# Fitting a minibinder to the helical face of a PBS lyase

A phenylalanine sits on one helical face of a PBS lyase from Candidatus Marsarchaeota, its oily ring sharing the surface with glutamates, histidines and isoleucines. This mixed patch is the target site for an 85-residue minibinder.

The target sequence: MAVNTQPLNAQVLESRLTILREMERMFESKNTEYFVKLLFHPDRVIRIRALSVLEVLGSKDVVEYIGRVLLEDPDPIVRHEAAFVLGQLGYKAGLPFLEKAALSDPSPIVRHESSVAIGVVGSPTSLPVLNEIYTKDSEEEVRFSAEIAITNIEYVAATGGNTEFSRKTGG

The starting binder: MMFTEEVLELSRARADEDGIPLREVMRRSILAGISDEDEAQYALDNLDLDDAEAVLEYLMKHGNFTNVIRYLIYGEWAIDSGLFF

This is the structural model for those sequences.
Amino acid sequence: MAVNTQPLNAQVLESRLTILREMERMFESKNTEYFVKLLFHPDRVIRIRALSVLEVLGSKDVVEYIGRVLLEDPDPIVRHEAAFVLGQLGYKAGLPFLEKAALSDPSPIVRHESSVAIGVVGSPTSLPVLNEIYTKDSEEEVRFSAEIAITNIEYVAATGGNTEFSRKTGG
Amino acid sequence: MMFTEEVLELSRARADEDGIPLREVMRRSILAGISDEDEAQYALDNLDLDDAEAVLEYLMKHGNFTNVIRYLIYGEWAIDSGLFF
């Protein structure tokens, strides 16, 4: 990731502002399908904002699209945000995407967030994957994220299945 | 050490984008990662803001590191506006 020492291009900024204003209108009308399309927009700022909107508006139907962003987006920052949103949405349908990213994403920031998000979803079916990460990941912070996720899953199991605390605190 | 290096690169990019020194990015990262005012003040009083690795390591263990990364990506307005969480 390079340090940017040049001013933001004025045409890029104007294009972003035009789309952001349209996004505000579509958010007010709760047009979820509009934002699903923007997950694949060429401008990463627009993709990230669409993820943030789908965190609020989304349902189980958007999980597969966000999961594709997590596995395929070229930008590790966008992939990080996709993992975060899958955790916040909390659907078990997101777990195959989160687990693959947690095991194999080249960016430790993405592996960290995917591991945390698995714990936020809170299913004990993820324990084998989390134990592999805890024992094998090259980065201490990723191993610690798996430890947190394992702890959250065991806490939920011990207290009757409520995942609200993990979602509200971000893991 | 890819994790720390990647986060340090984000921190330097934030500093350059906002025109502030890295130590100020570290101070704002503490405020982003620790929502309890007393805990944040304790960290501010006891951490060397010129040692960015030490600050980031502290936030990994004692703060909400997802919020720190989101501050580094979006800057101060994202935290103040609440638009991204």

Every structure and binding outcome here is computed, with nothing measured at the bench. Each variant is built on the best design so far, and its swaps carry forward only if they improve on it.

## Helices 1 and 5 of the binder

The first variant, F3R/V7I, puts a charge in place of an aromatic ring and enlarges a valine, both in helix 1. The starting binder cannot be placed reliably on the target, so its contacts are unknown. The swaps lower predicted affinity. The variant's placement is uncertain too, leaving no contacts to explain the drop.

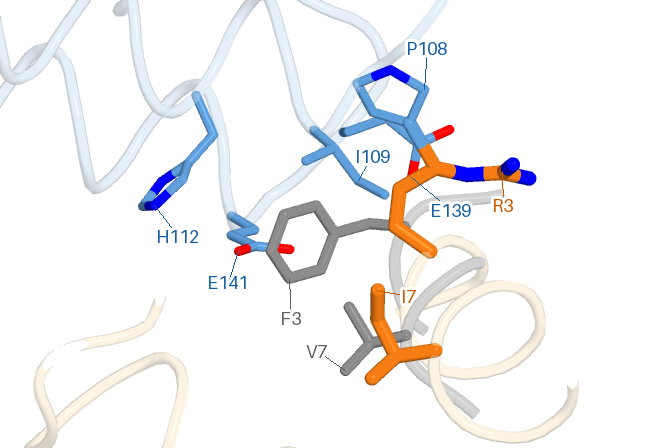
F3R/V7I near target Pro108, Ile109 and His112, with old side chains in gray, new ones in orange and target residues in blue. Dashes in these pictures mark polar contacts in a single prediction; the text goes by what most predictions agree on, which may be fewer bonds.

F3V/E6L shrinks the same phenylalanine and trades the binder's acidic Glu6 for an oily leucine. On this prediction, the pair would make binding weaker. Again, no trustworthy arrangement emerges.

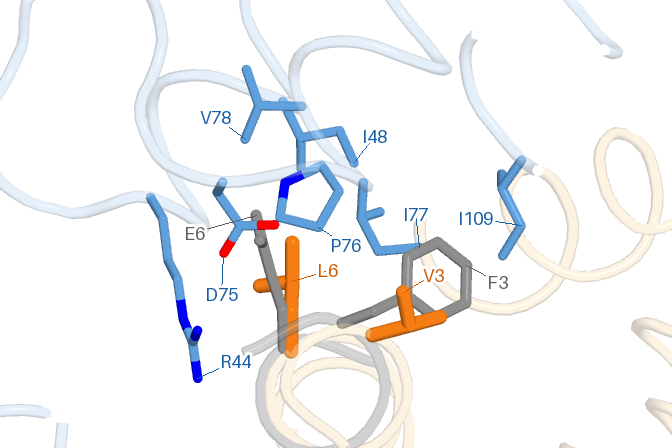
F3V/E6L near target Pro76, Ile77 and Ile109, with the old binder overlaid on the new pose.

I69W brings the largest aromatic side chain into helix 5. With this swap, the complex is expected to form less readily. Where the tryptophan would sit against the target remains unclear.

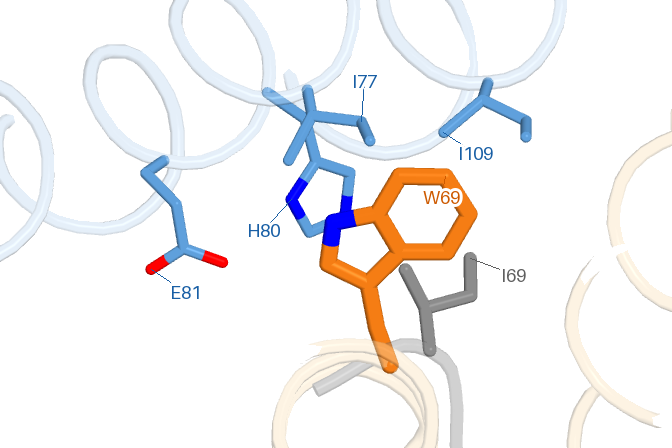
I69W near target Ile77, His80, Glu81 and Ile109.

E6D/Y74R shortens the acid in helix 1 and replaces a helix 5 tyrosine with arginine. This variant's predicted affinity decreases, and its structure is too uncertain to show why.

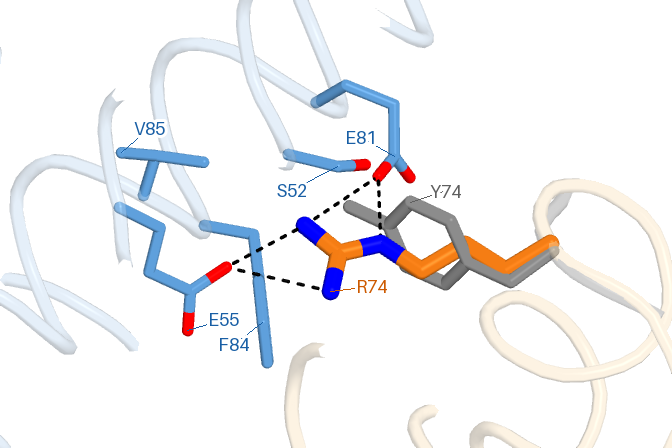
Y74R near target Ser52, Glu55 and Glu81, with the old binder overlaid on the new pose.

E6Y tries an aromatic ring at binder position 6. In this model, it appears to leave the binder worse at binding the target, still without a settled position. The starting sequence remains the best design so far.

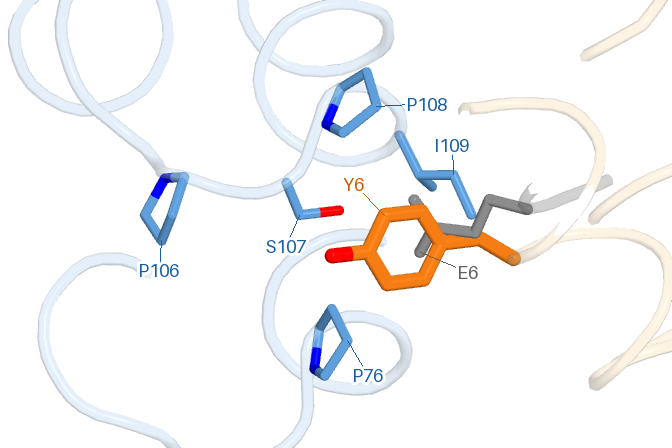
E6Y near target Ser107, Pro108 and Ile109.

## Around the target's Glu141

M60Q/F85R replaces two hydrophobic binder residues, Met60 in helix 4 and Phe85 at the tail, with polar ones. Neither has known contacts to lose. The pair raises predicted affinity and is carried forward.

The binder now takes up a definite position, with its Gln60 resting against target Glu141, while its Arg85 finds no lasting partner. An amide may suit that acidic neighbor better than methionine does, but the swaps arrive together, so neither can claim the credit.

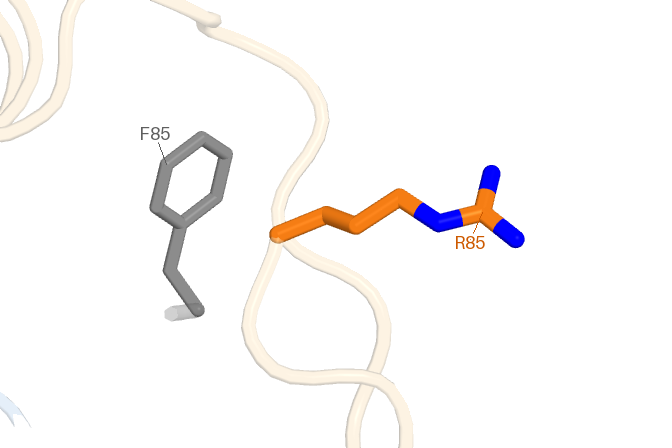
F85R, with the old binder overlaid on the new pose and no target residue close enough to draw.

F3R/Q60K adds positive charge in two places. The binder's Phe3 nestles against target Pro108, Ile109, His112 and Glu141, and its Gln60 also meets Glu141. On this prediction, the swaps would make binding far weaker. The binder can no longer be placed with confidence. Losing the ring's broad contact is a plausible cause, though the lysine may contribute.

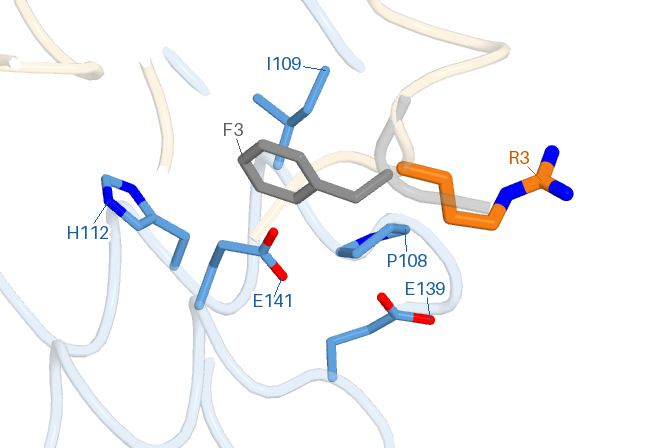
F3R overlaid on the earlier design's pose, near target Pro108, Ile109, His112 and Glu141.

F65M changes a helix 5 phenylalanine that only grazes target His112. With this swap, the complex is expected to form far more readily, and Met65 joins the best design so far.

The methionine lies against target Glu141, and hydrogen bonds appear elsewhere, from the binder's Phe3 backbone to target Glu139 and from its Thr66 to target His112. A flexible chain may fit where a rigid ring cannot, letting the surrounding interface settle.

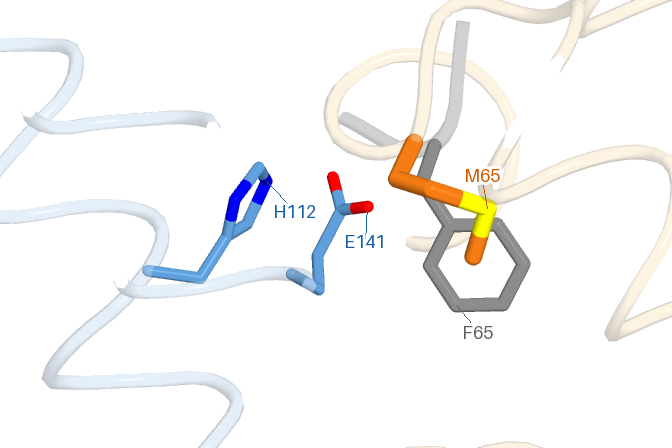
F65M beside target His112 and Glu141.

## The target's isoleucines and Glu81

I73S puts a small polar residue in helix 5, where the binder's Ile73 leans on target Ile77 and Glu81. The variant's predicted affinity falls sharply. Serine only brushes Ile77, and the binder's Met65 loses its contact with target Glu141. Ile73 probably supplies nonpolar bulk that helps seat the whole helix.

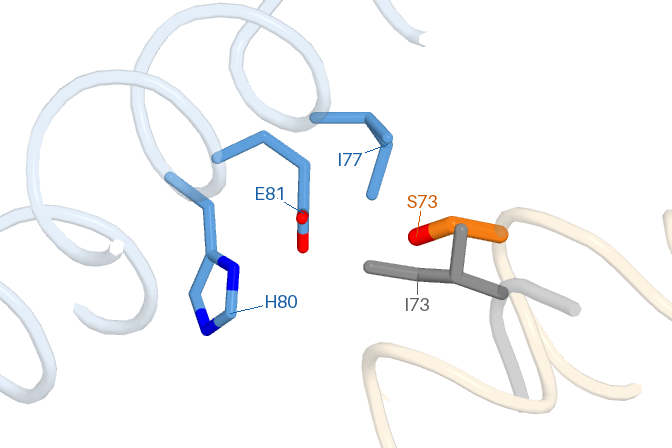
I73S beside target Ile77, His80 and Glu81.

F3R/I69Q alters two binder residues that meet target Ile109. Phe3 also touches target Pro108, His112 and Glu141 and bonds through its backbone to Glu139, while Ile69 also touches target His80. In this model, the pair appears to leave the binder far worse at binding. No reliable placement survives, perhaps because polar side chains cover Ile109 poorly. F3R has not been tested alone, so the blame cannot be divided.

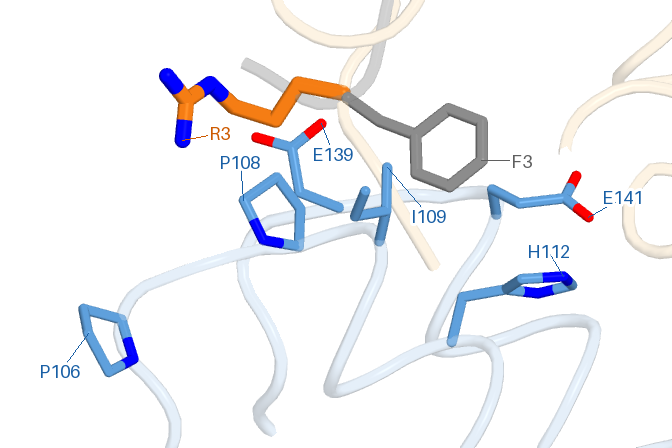
F3R overlaid on the earlier design's pose, near target Pro108, Ile109, His112 and Glu139.

I73M offers target Ile77 and Glu81 a longer, unbranched hydrophobic partner in place of the binder's isoleucine. It lowers predicted affinity a great deal. Methionine keeps those neighbors and even reaches target His80, so the contacts alone do not explain the loss. Isoleucine's compact, branched shape may matter more than reach.

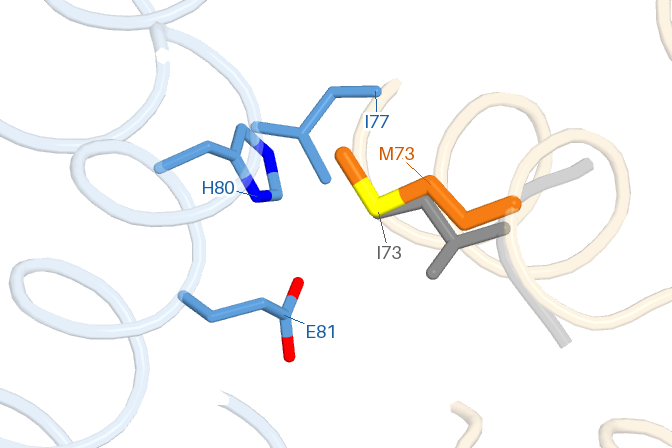
I73M beside target Ile77, His80 and Glu81.

R70K keeps the charge of the binder's Arg70, which forms a salt bridge from helix 5 to target Glu81 and lies against target Phe84. On this prediction, the swap would make binding much weaker. Lysine retains both interactions, so the reason is not obvious. Arginine's flat guanidinium group may pair with a carboxylate and cover a ring better than lysine's small amine can.

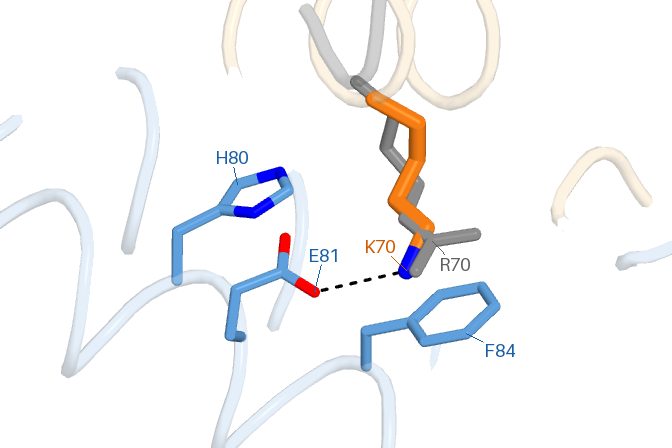
R70K beside target His80, Glu81 and Phe84.

E6K reverses the charge of the binder's Glu6, which hydrogen bonds to target Ser107 and touches Ile109. The complex is expected to form about as readily as before, and the swap is not kept. Lysine gives up the hydrogen bond but stays against Ile109, suggesting that this bond contributes little.

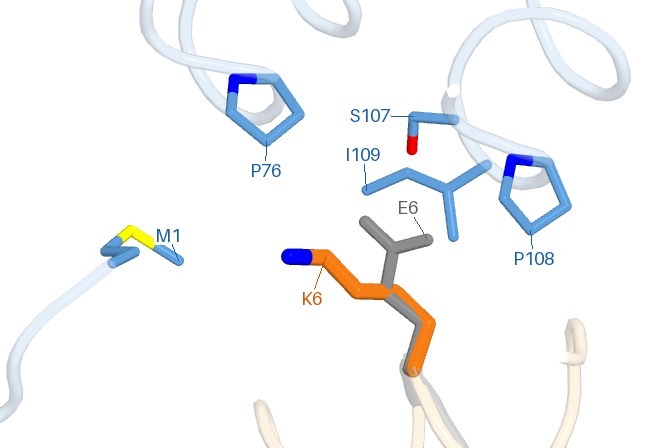
E6K near target Ser107, Pro108 and Ile109.

I73V trims a single carbon from the binder residue that meets target Ile77 and Glu81, preserving its branch. This variant's predicted affinity drops steeply. Valine touches target Ile48 and Ile77 but no longer Glu81, and the binder's Met65 again parts from target Glu141. Taken with serine and methionine, this suggests that position 73 needs both the size and the shape of isoleucine.

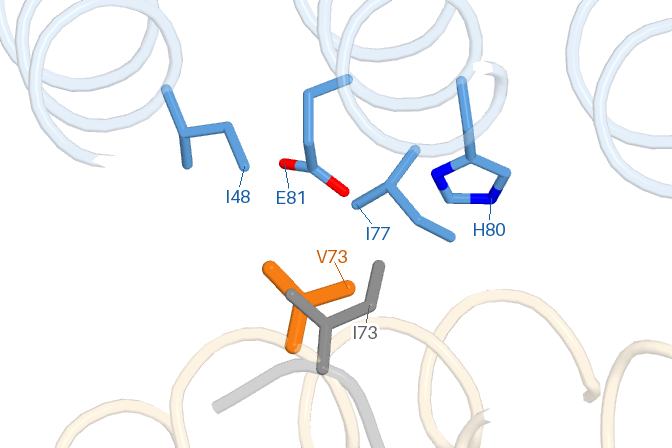
I73V beside target Ile48, Ile77 and Glu81.

## Helix 5 and the binder's N-terminus

M65H/T66I changes adjacent binder residues. Met65 rests on target Glu141, while Thr66 touches target Phe84 and Glu113 and hydrogen bonds to His112 and Glu113. In this model, the swaps appear to leave the binder much worse at binding. Its position on the target becomes uncertain. Isoleucine has no hydroxyl to offer those polar partners, which is a likely cost, but the new histidine could also be responsible.

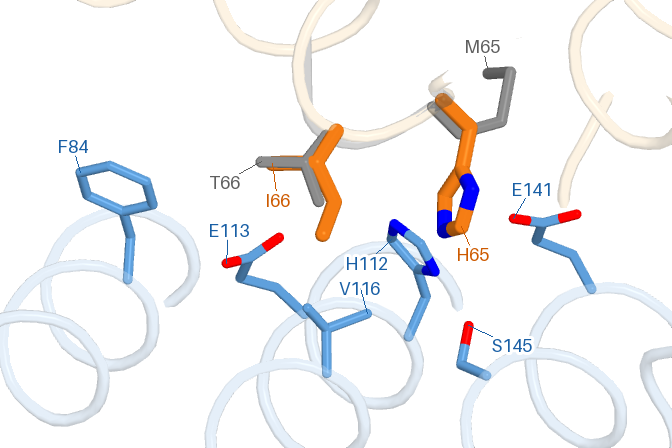
M65H/T66I overlaid on the earlier design's pose, near target Phe84, His112, Glu113 and Glu141.

M2T sits in the binder's opening loop, where Met2 makes only glancing contact with target Pro108 and Glu139. The swap raises predicted affinity and is kept.

Threonine touches the same residues just as lightly, and the hydrogen bond from binder Thr66 to target His112 disappears, so the contacts do not account for the gain. Threonine often caps the start of a helix, and it might steady helix 1 in that way.

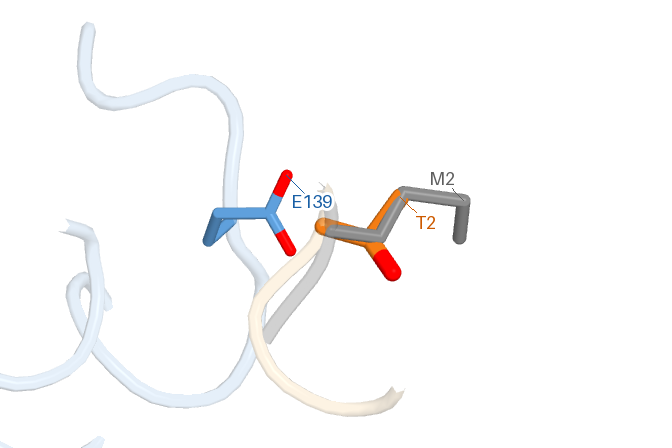
M2T near target Glu139.

R70E puts an acid in place of the binder's arginine that pairs with target Glu81 and lies against target Phe84. On this prediction, it would make binding far weaker. Glu70 holds no consistent contact with the target, although the binder's Ile73 now reaches target His80. The lost salt bridge and repulsion from Glu81 probably both hurt, while the lysine result suggests that arginine's shape is missed as well.

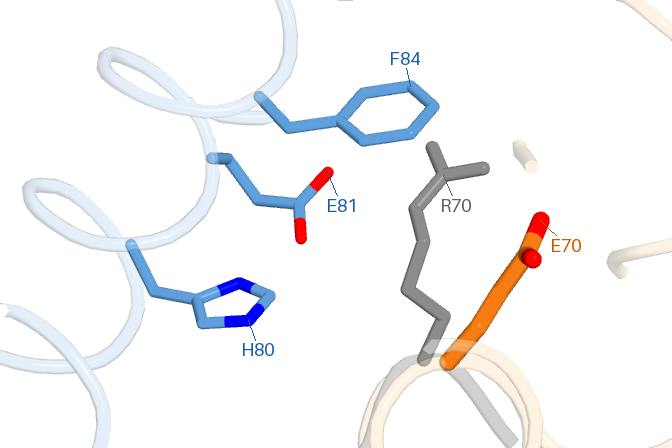
R70E near target His80, Glu81 and Phe84.

## The whole interface

The best design overall carries M2T/M60Q/F65M/F85R. It ranks far above the starting binder, and its interface is predicted with confidence.

Its sequence: MTFTEEVLELSRARADEDGIPLREVMRRSILAGISDEDEAQYALDNLDLDDAEAVLEYLQKHGNMTNVIRYLIYGEWAIDSGLFR

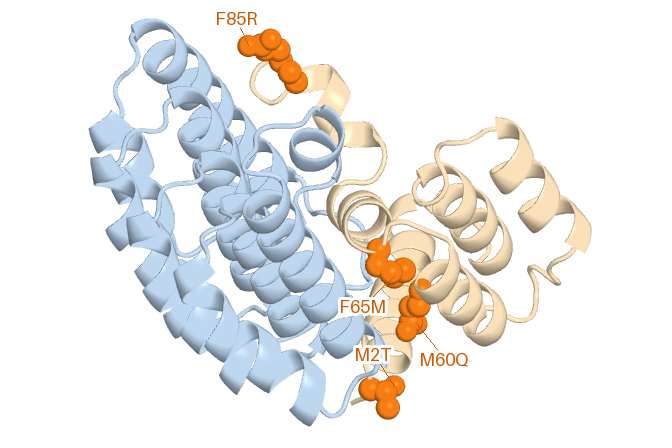
The final complex, with the target in pale blue, the binder in pale orange and side chains that differ from the start as orange spheres.

The predictions favor a binder whose helix 5 fits this target precisely. The clearest preferences are a flexible methionine at 65 against target Glu141, arginine at 70 against target Glu81 and Phe84, and isoleucine at 73 against target Ile77 and Glu81.

With less certainty, since the evidence comes mostly from paired swaps, they favor phenylalanine at binder position 3 over target Pro108, Ile109 and His112, glutamine at 60 beside Glu141, threonine at 66 bonding to Glu113, and isoleucine at 69 against His80 and Ile109. The binder's Tyr74 also hydrogen bonds to target Glu81. Its Leu10 meets target Ile77, and its own Leu83 and Phe84 cover the area around target Val53, though no variant tests these three residues.

Toward the binder's N-terminus, the predictions prefer threonine to methionine at position 2 and accept either glutamate or lysine at 6. They argue against placing polar side chains over the target's hydrophobic patches or an acid opposite its Glu81. They also discourage seemingly conservative swaps at binder positions 70 and 73, where matching the charge or the hydrophobicity is not enough to preserve predicted binding.